Biochemist: Which surface of the target, a bacterial DUF2835 family protein, does this nanobody cover?

Target: MKQFTFRLSLSHDEVMLMYQGHAKRLVVRSEQGLTLELGIEKIRPFVAISGVHGYFRLKTQDDYRFISLERIN

Starting nanobody: EVQLVESGGGLVQPGGSLRLSCAASGFTISSYYMSWVRQAPGKGLEWIGRISKSGSTTYNPSLKSLVTISRDNSKNTLYLQMNSLRAEDTATYYCARNAATGTVMFYWGQGTTVTVSS

The two are predicted to dock like this:
């Protein structure tokens, strides 16, 4: 199992652009150095009126298959 | 509408140099963090580096000696200079506009392909 941490901050307007299909890729650089592409559906539980904001932990299998995404801050 | 169009890719010999361009429209490039990312055939994404609003650059440590990111605000264009190219630098190269905080690469171009062939 692998873990990656990163800060994610998207404004309300940026979240709306994802749902409208204008922004098709959500890619972050983790603190561990790996560049990660997140499925847009993975952040849906964290969407609020102001957008998506927080410090996140991604857990994956050793082959990078998704296990969980948690907001930790 | 935000658009990013990469150009300048092609075939280059090992040891050669190449400058890639990313023409931006729909926004002012100096108002955002901008990144370069590449993807070799059959591999994951590899972050190359980022340029801040003020023009400060940050690079992937493994690539720092080989690449230089710059921009021309009057042309609204981002550049990636690559030197001493090797076969492992063969990839599709993308420019991306980061989200407001600079940590997320959110808007992407279609990419330009660089082939380094011995």
């Amino acid at each position: 199992m692998k873990q990656f941490t990163f800060r994610l901050s998207l404004s309300h307007d940026e979240v709306m652009l994802m749902y409208q299909g204008h922004a098709k890729r959500l890619v972050v650089r983790s603190e561990q150095g790996l560049t990660l592409e997140l499925g847009i559906e993975k952040i849906r539980p964290f969407v609020a009126i102001s957008g998506v904001h927080g410090y996140f932990r991604l857990k994956t299998q050793d082959d990078y298959r998704f296990i969980s995404l948690e907001r930790i801050n | 509408e935000v658009q990013l169009v990469e150009s300048g890719g092609g075939l280059v010999q090992p040891g050669g140099s190449l400058r890639l361009s990313c023409a931006a429209s729909g926004f002012t490039i100096s108002s955002y963090y901008m990144s370069w990312v590449r993807q070799a055939p059959g591999k994951g994404l590899e972050w190359i580096g980022r340029i801040s609003k003020s023009g400060s650059t940050t690079y992937n440590p493994s690539l720092k000696s080989l690449v230089t990111i710059s921009r021309d605000n009057s042309k609204n264009t981002l550049y990636l200079q690559m030197n001493s190219l090797r076969a492992e630098d063969t990839a599709t190269y993308y420019c991306a506009r980061n989200a407001a905080t600079g940590t997320v690469m959110f808007y992407w171009g279609q990419g330009t392909t660089v082939t380094v062939s011995s």

Structural biologist: It covers the strands around target S9 and V27, plus a nearby helix and loop. The binder's CDR3 makes most of the contacts, while its framework residues L45, W47 and W108 rest on the patch formed by target R25, V27, R29 and T35. Every structure here is a computer model, and every effect on binding is predicted from those models rather than measured.

Biochemist: Binder V104 touches target L8 and V28, while M105 lies against V27 and V28 and pairs its backbone with V27. V104->W with M105->F: good idea or bad?

Structural biologist: Bad idea; predicted binding drops. The mutant has no reliable pose. Two aromatic rings may crowd the strands, but neither change can be blamed alone.

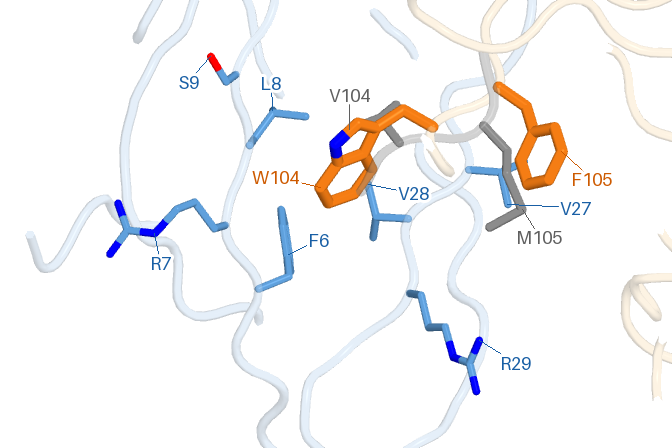
V104->W and M105->F near target L8, V27 and V28, with old side chains gray, new ones orange and target residues blue. The close-ups each come from a single predicted structure, whose polar contacts are dashed; only those that persist from model to model count as bonds in the text.

Biochemist: Is it true that V104->I alone, beside target L8 and V28, leaves binding unaffected?

Structural biologist: No, modelled binding falls, and the binder's placement is uncertain. Isoleucine adds just one carbon, which suggests little spare room.

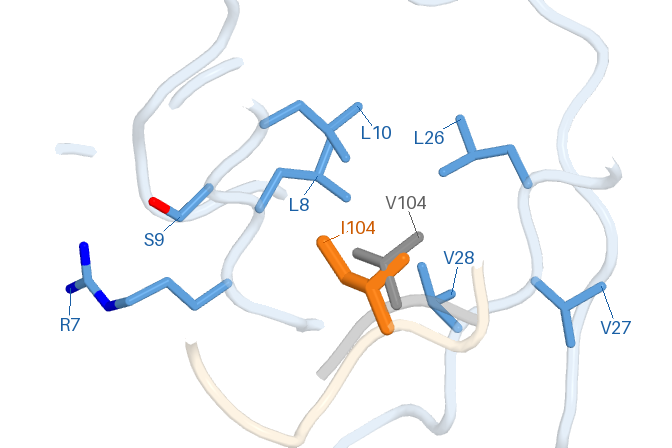
V104->I beside target L8, L10, L26 and V28.

Biochemist: Binder T101 rests on target S9. True or false: T101->S binds less tightly than the start.

Structural biologist: False; it is predicted to bind more tightly and becomes the working design. Serine keeps the contact and hydrogen-bonds to the S9 backbone. Binder T103 moves its hydrogen bond from the backbone of target R7 to that of S9, the A100 backbone bonds to target E14, and V104 reaches target L10. Losing the methyl probably lets the loop settle against the strand.

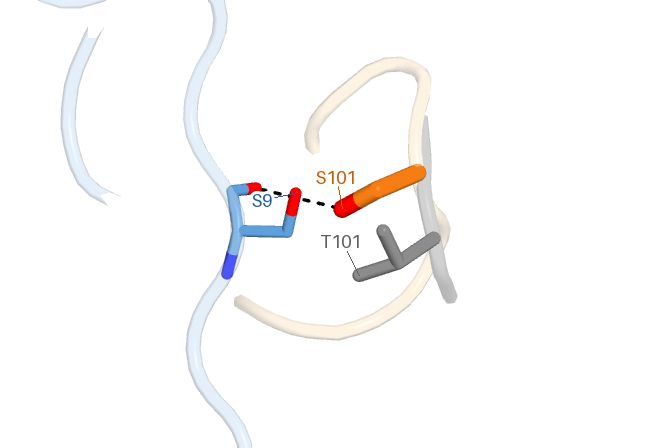
T101->S beside target S9.

Biochemist: Binder F106 lies against target L10, E14, M18, A23 and L26. Should I expect F106->D to leave binding intact, or alter it?

Structural biologist: Alter it, for the worse, in the prediction. The binder sits differently, with aspartate only grazing target L34. A short, charged group probably suits neither the largely nonpolar patch nor the acidic E14.

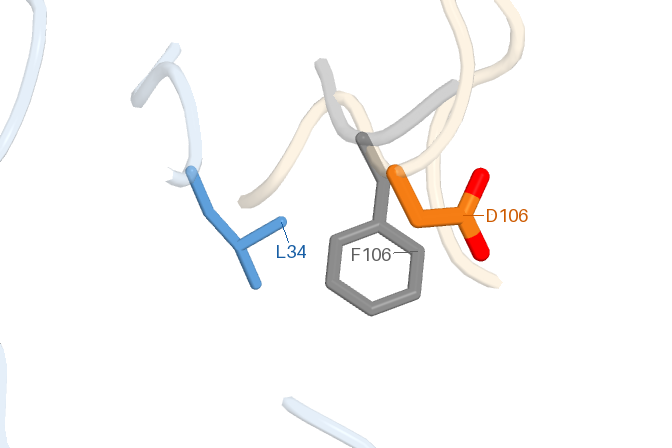
F106->D near target L34, with the old binder laid onto the new pose.

Biochemist: Binder Y107 leans on target H22 and A23. Would you tag Y107->D better, worse or a tie?

Structural biologist: Worse, by a large predicted margin, and no dependable pose emerges. Aspartate likely cannot replace the broad surface a ring offers this target loop.

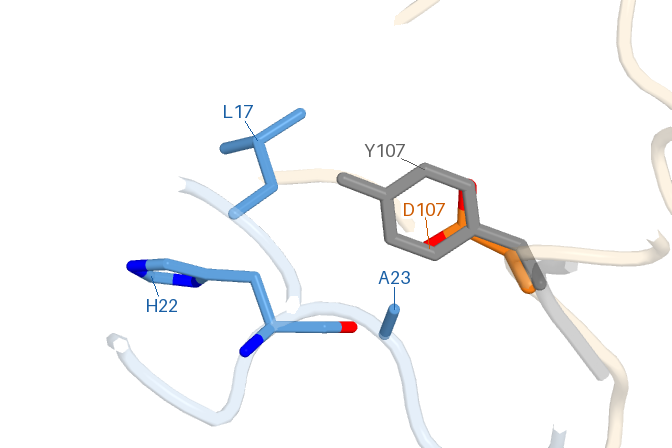
Y107->D near target L17, H22 and A23, with the mutant laid onto the earlier design's pose.

Biochemist: Binder S101 touches target S9 and bonds to its backbone. Is S101->K a good or bad idea?

Structural biologist: Bad; computed affinity falls. Lysine still touches S9, but neither it nor binder T103 bonds to that backbone, and V104 loses target L10 and V27. The long side chain seems to unseat its neighbours.

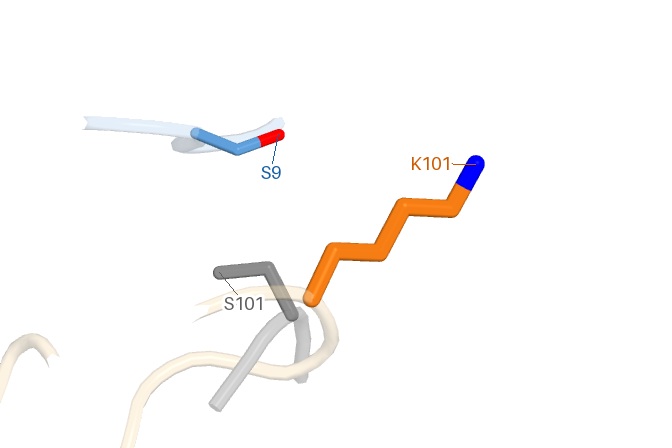
S101->K beside target S9.

Biochemist: Binder S101 and T103 both bond to the target's S9 backbone, and T103 also touches R7. Would S101->R with T103->Q leave binding unaffected?

Structural biologist: No, it is expected to drop. The pose is unresolved, but longer side chains may be unable to make those close hydrogen bonds. Their separate effects are unknown.

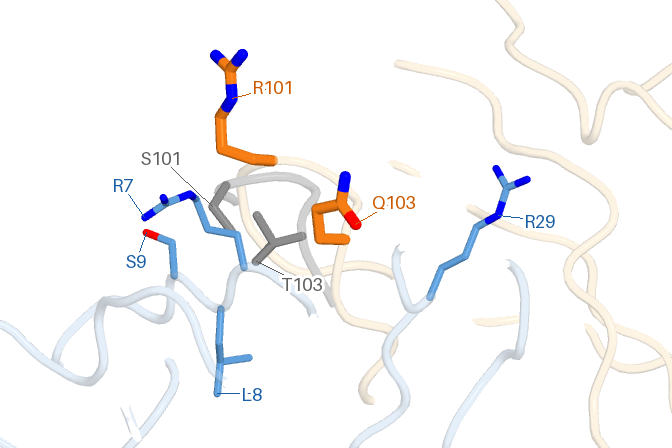
S101->R and T103->Q near target R7, L8, S9 and R29.

Biochemist: In the working design, V104 nestles among target L8, L10, L26, V27 and V28. True or false: V104->Y binds less tightly.

Structural biologist: True, far less tightly by prediction, with no trustworthy pose. Tyrosine is probably much too bulky for this hydrophobic hollow.

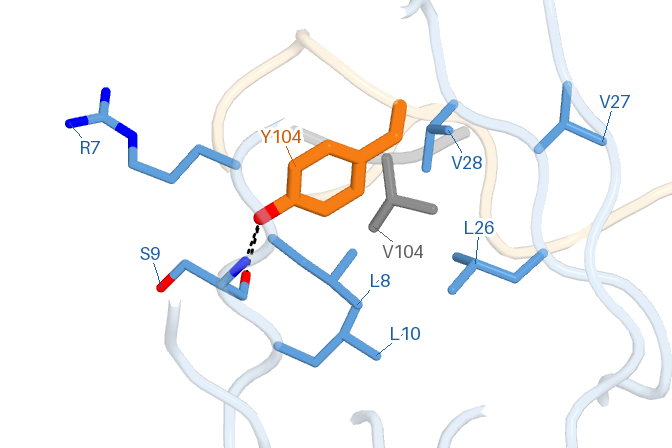
V104->Y among target L8, L10, L26, V27 and V28.

Biochemist: Should V104->L, in that same hollow, preserve binding or shift it?

Structural biologist: Shift it, for the worse, in the model. Leucine touches the same target residues as valine, so the contacts don't explain the loss. Its extra volume may fit less comfortably.

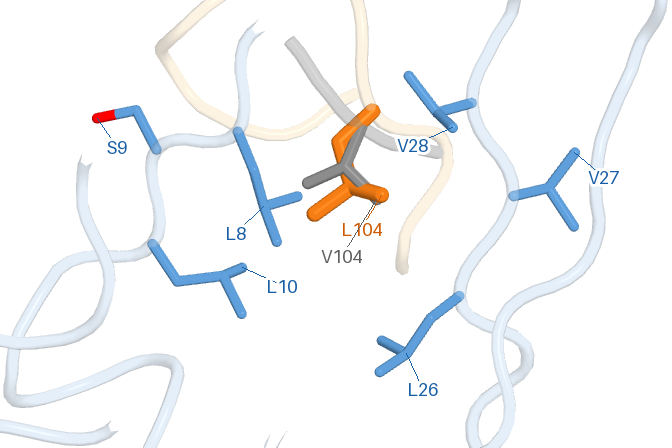
V104->L among target L8, L10, L26, V27 and V28.

Biochemist: Binder A99 only brushes target S9, L10 and E14, while M105 lies along V27 and V28. A99->S with M105->E: better, worse or a tie?

Structural biologist: Much worse, as computed, and the binder has no clear placement. A charge against the target's valines is a plausible cause, though this mutant cannot separate the two changes.

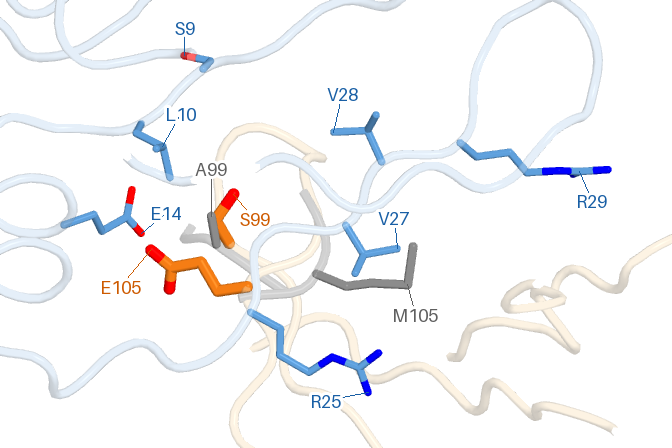
A99->S and M105->E near target S9, E14, V27 and V28, with the mutant laid onto the earlier design's pose.

Biochemist: Binder T103 meets target R7 and the S9 backbone, and M105 covers those valines. T103->W with M105->E: good idea or bad?

Structural biologist: Bad idea; predicted binding falls steeply, without a reliable pose. Tryptophan removes a hydrogen-bonding hydroxyl. Glutamate is again a suspect, but is again accompanied by another change.

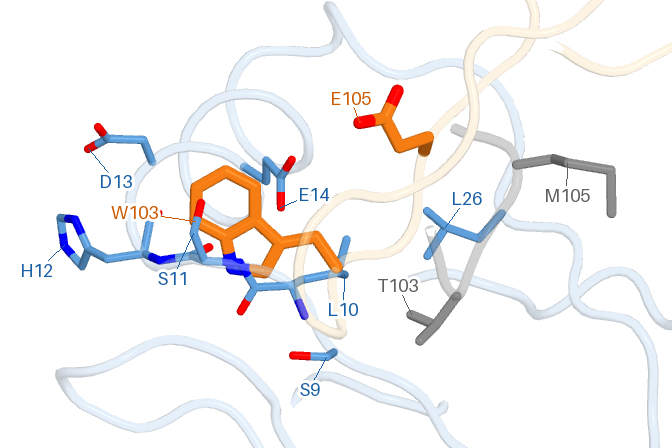
T103->W and M105->E with target S9, L10, E14 and L26, the mutant laid onto the earlier design's pose.

Biochemist: Is it true that Y107->N, replacing the ring against target H22 and A23, leaves binding unaffected?

Structural biologist: No, modelled binding drops sharply, and the pose is uncertain. Neutral asparagine fares poorly just as aspartate does, pointing to the lost ring more than to charge.

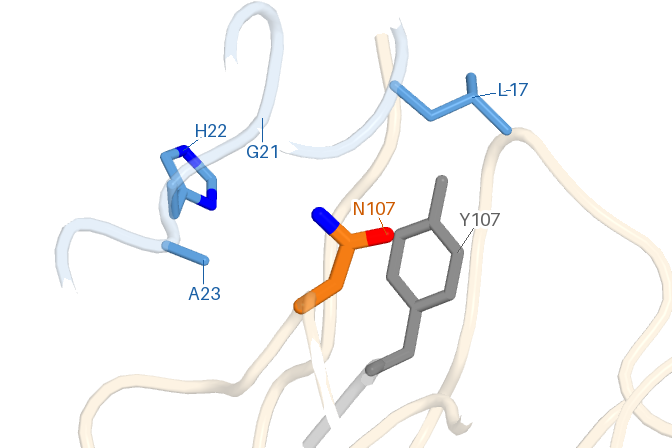
Y107->N near target L17, G21, H22 and A23.

Biochemist: Binder A100 bonds to target E14 through its backbone. True or false: A100->N weakens binding.

Structural biologist: False; predicted binding is roughly equal. The bond persists, presumably because it needs no particular side chain. The working design keeps alanine.

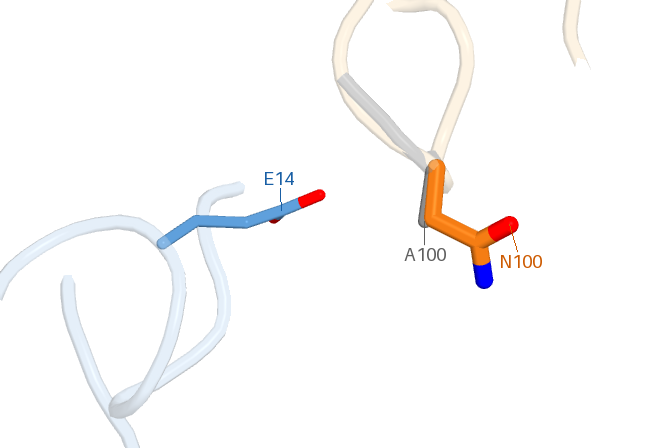
A100->N beside target E14.

Biochemist: Binder M105 pairs backbones with target V27 and touches V27 and V28. Should I expect M105->W to leave binding intact?

Structural biologist: Expect it to be far weaker. The model finds no convincing pose. Tryptophan is hydrophobic too, but its rigid bulk may prevent the backbone pairing that flexible methionine allows.

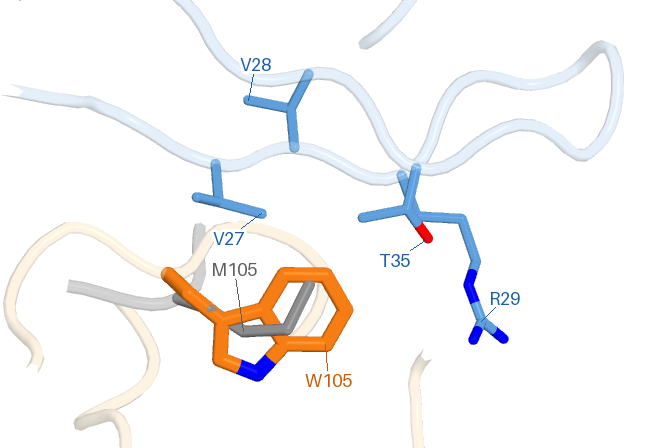
M105->W near target V27, V28, R29 and T35.

Biochemist: Binder S101 bonds to target S9, and V104 sits by L8, L10 and L26. How would you tag S101->R with V104->L: better, worse or a tie?

Structural biologist: Worse, by prediction, with no settled pose. Leucine is already unfavorable alone, and arginine may add the loss of serine's hydrogen bond.

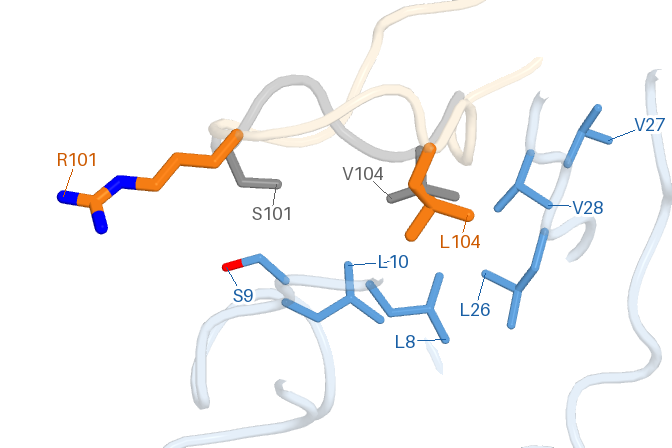
S101->R and V104->L near target L8, S9, L10 and L26.

Biochemist: Binder T58, in CDR2, has no consistent target contact, while F106 touches target L10, E14, M18, A23 and L26. T58->E with F106->L: good idea or bad?

Structural biologist: Good idea; predicted affinity rises, and both changes enter the working design. E58 forms a salt bridge with target R29. L106 keeps target E14, M18 and A23 but not L10 or L26, and binder V104 loses target V27 and V28. The new charge pair may outweigh the lost packing, though neither change can take the credit alone.

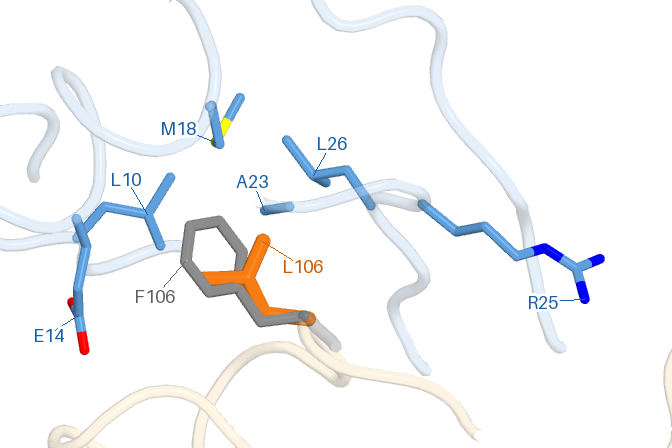
F106->L among target L10, E14, M18, A23 and L26.

Biochemist: Binder V104 now touches target L8, L10 and L26. Would V104->I leave binding unaffected in this setting?

Structural biologist: No, computed binding drops. Isoleucine adds target V28, and binder L106 reaches L26. However, S101 no longer rests against target S9, and T103 loses both R7 and its bond to the S9 backbone. The extra bulk may lever the loop off that strand.

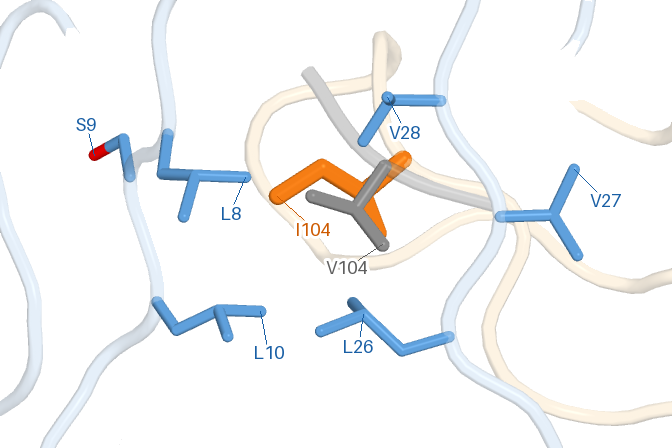
V104->I near target L8, S9, L10, L26 and V28.

Biochemist: Binder A99 still just skims target S9, L10 and E14. True or false: A99->S alone binds less tightly than the working design.

Structural biologist: False; it is predicted to bind far more tightly, and serine is carried forward. It skims the same residues, so the contacts don't explain the gain. Its hydroxyl might steady the loop. The result also points to M105->E as the likely problem in their earlier pairing.

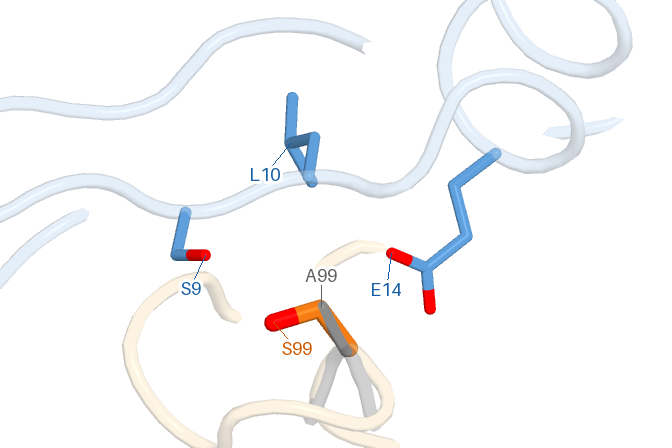
A99->S near target S9, L10 and E14.

Biochemist: With binder S99 lightly touching those same target residues, should S99->R leave binding intact or alter it?

Structural biologist: Alter it, much for the worse, in the prediction. No reliable pose appears; arginine probably needs more room than this position offers. Serine stays.

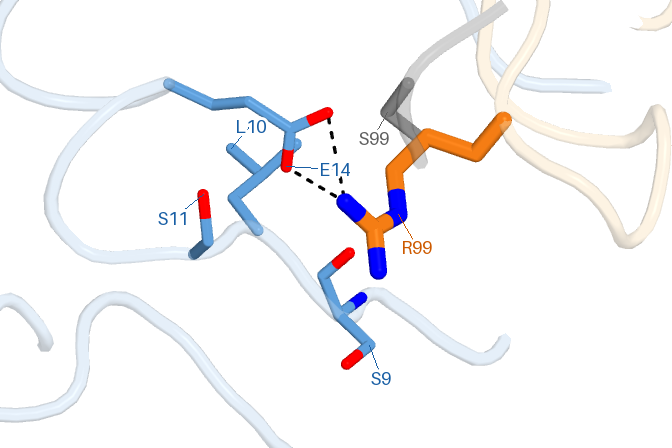
S99->R near target S9, L10, S11 and E14.

Biochemist: Which design comes out best overall?

Structural biologist: The one carrying T58->E, A99->S, T101->S and F106->L. It is predicted to bind far better than the start, and its interface is modelled with confidence.

Its sequence: EVQLVESGGGLVQPGGSLRLSCAASGFTISSYYMSWVRQAPGKGLEWIGRISKSGSTEYNPSLKSLVTISRDNSKNTLYLQMNSLRAEDTATYYCARNSASGTVMLYWGQGTTVTVSS

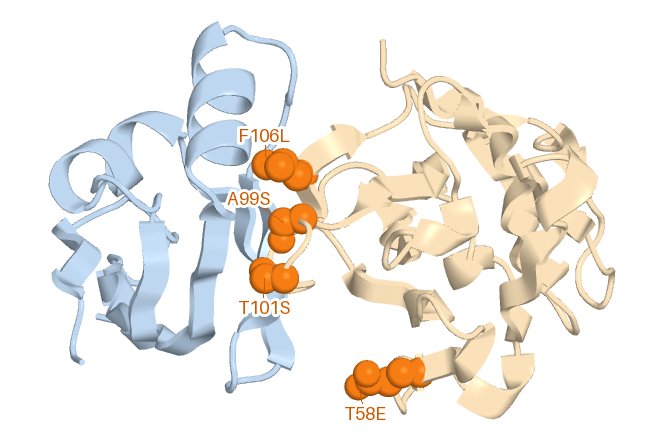
The whole final complex, with the target pale blue, the binder pale orange and side chains that differ from the start as orange spheres.

Biochemist: So what does this target want from a binder?

Structural biologist: The predictions favor a CDR3 that fits closely against the target's strands. Small hydroxyl side chains suit the stretch by target S9: serine at binder position 99, with S101 and T103 bonding to the target backbone. Valine at 104 suits the hollow of target L8, L10 and L26, flexible methionine at 105 lies along V27, and tyrosine at 107 covers A23. Leucine at 106 is favored together with glutamate at 58, which faces target R29. Binder L45, W47 and W108 supply framework packing, and position 100, which bonds through its backbone, accepts alanine or asparagine.

They disfavor long, basic side chains at 99 and 101, residues larger than valine at 104, tryptophan and probably glutamate at 105, aspartate at 106, and short polar replacements for the ring at 107.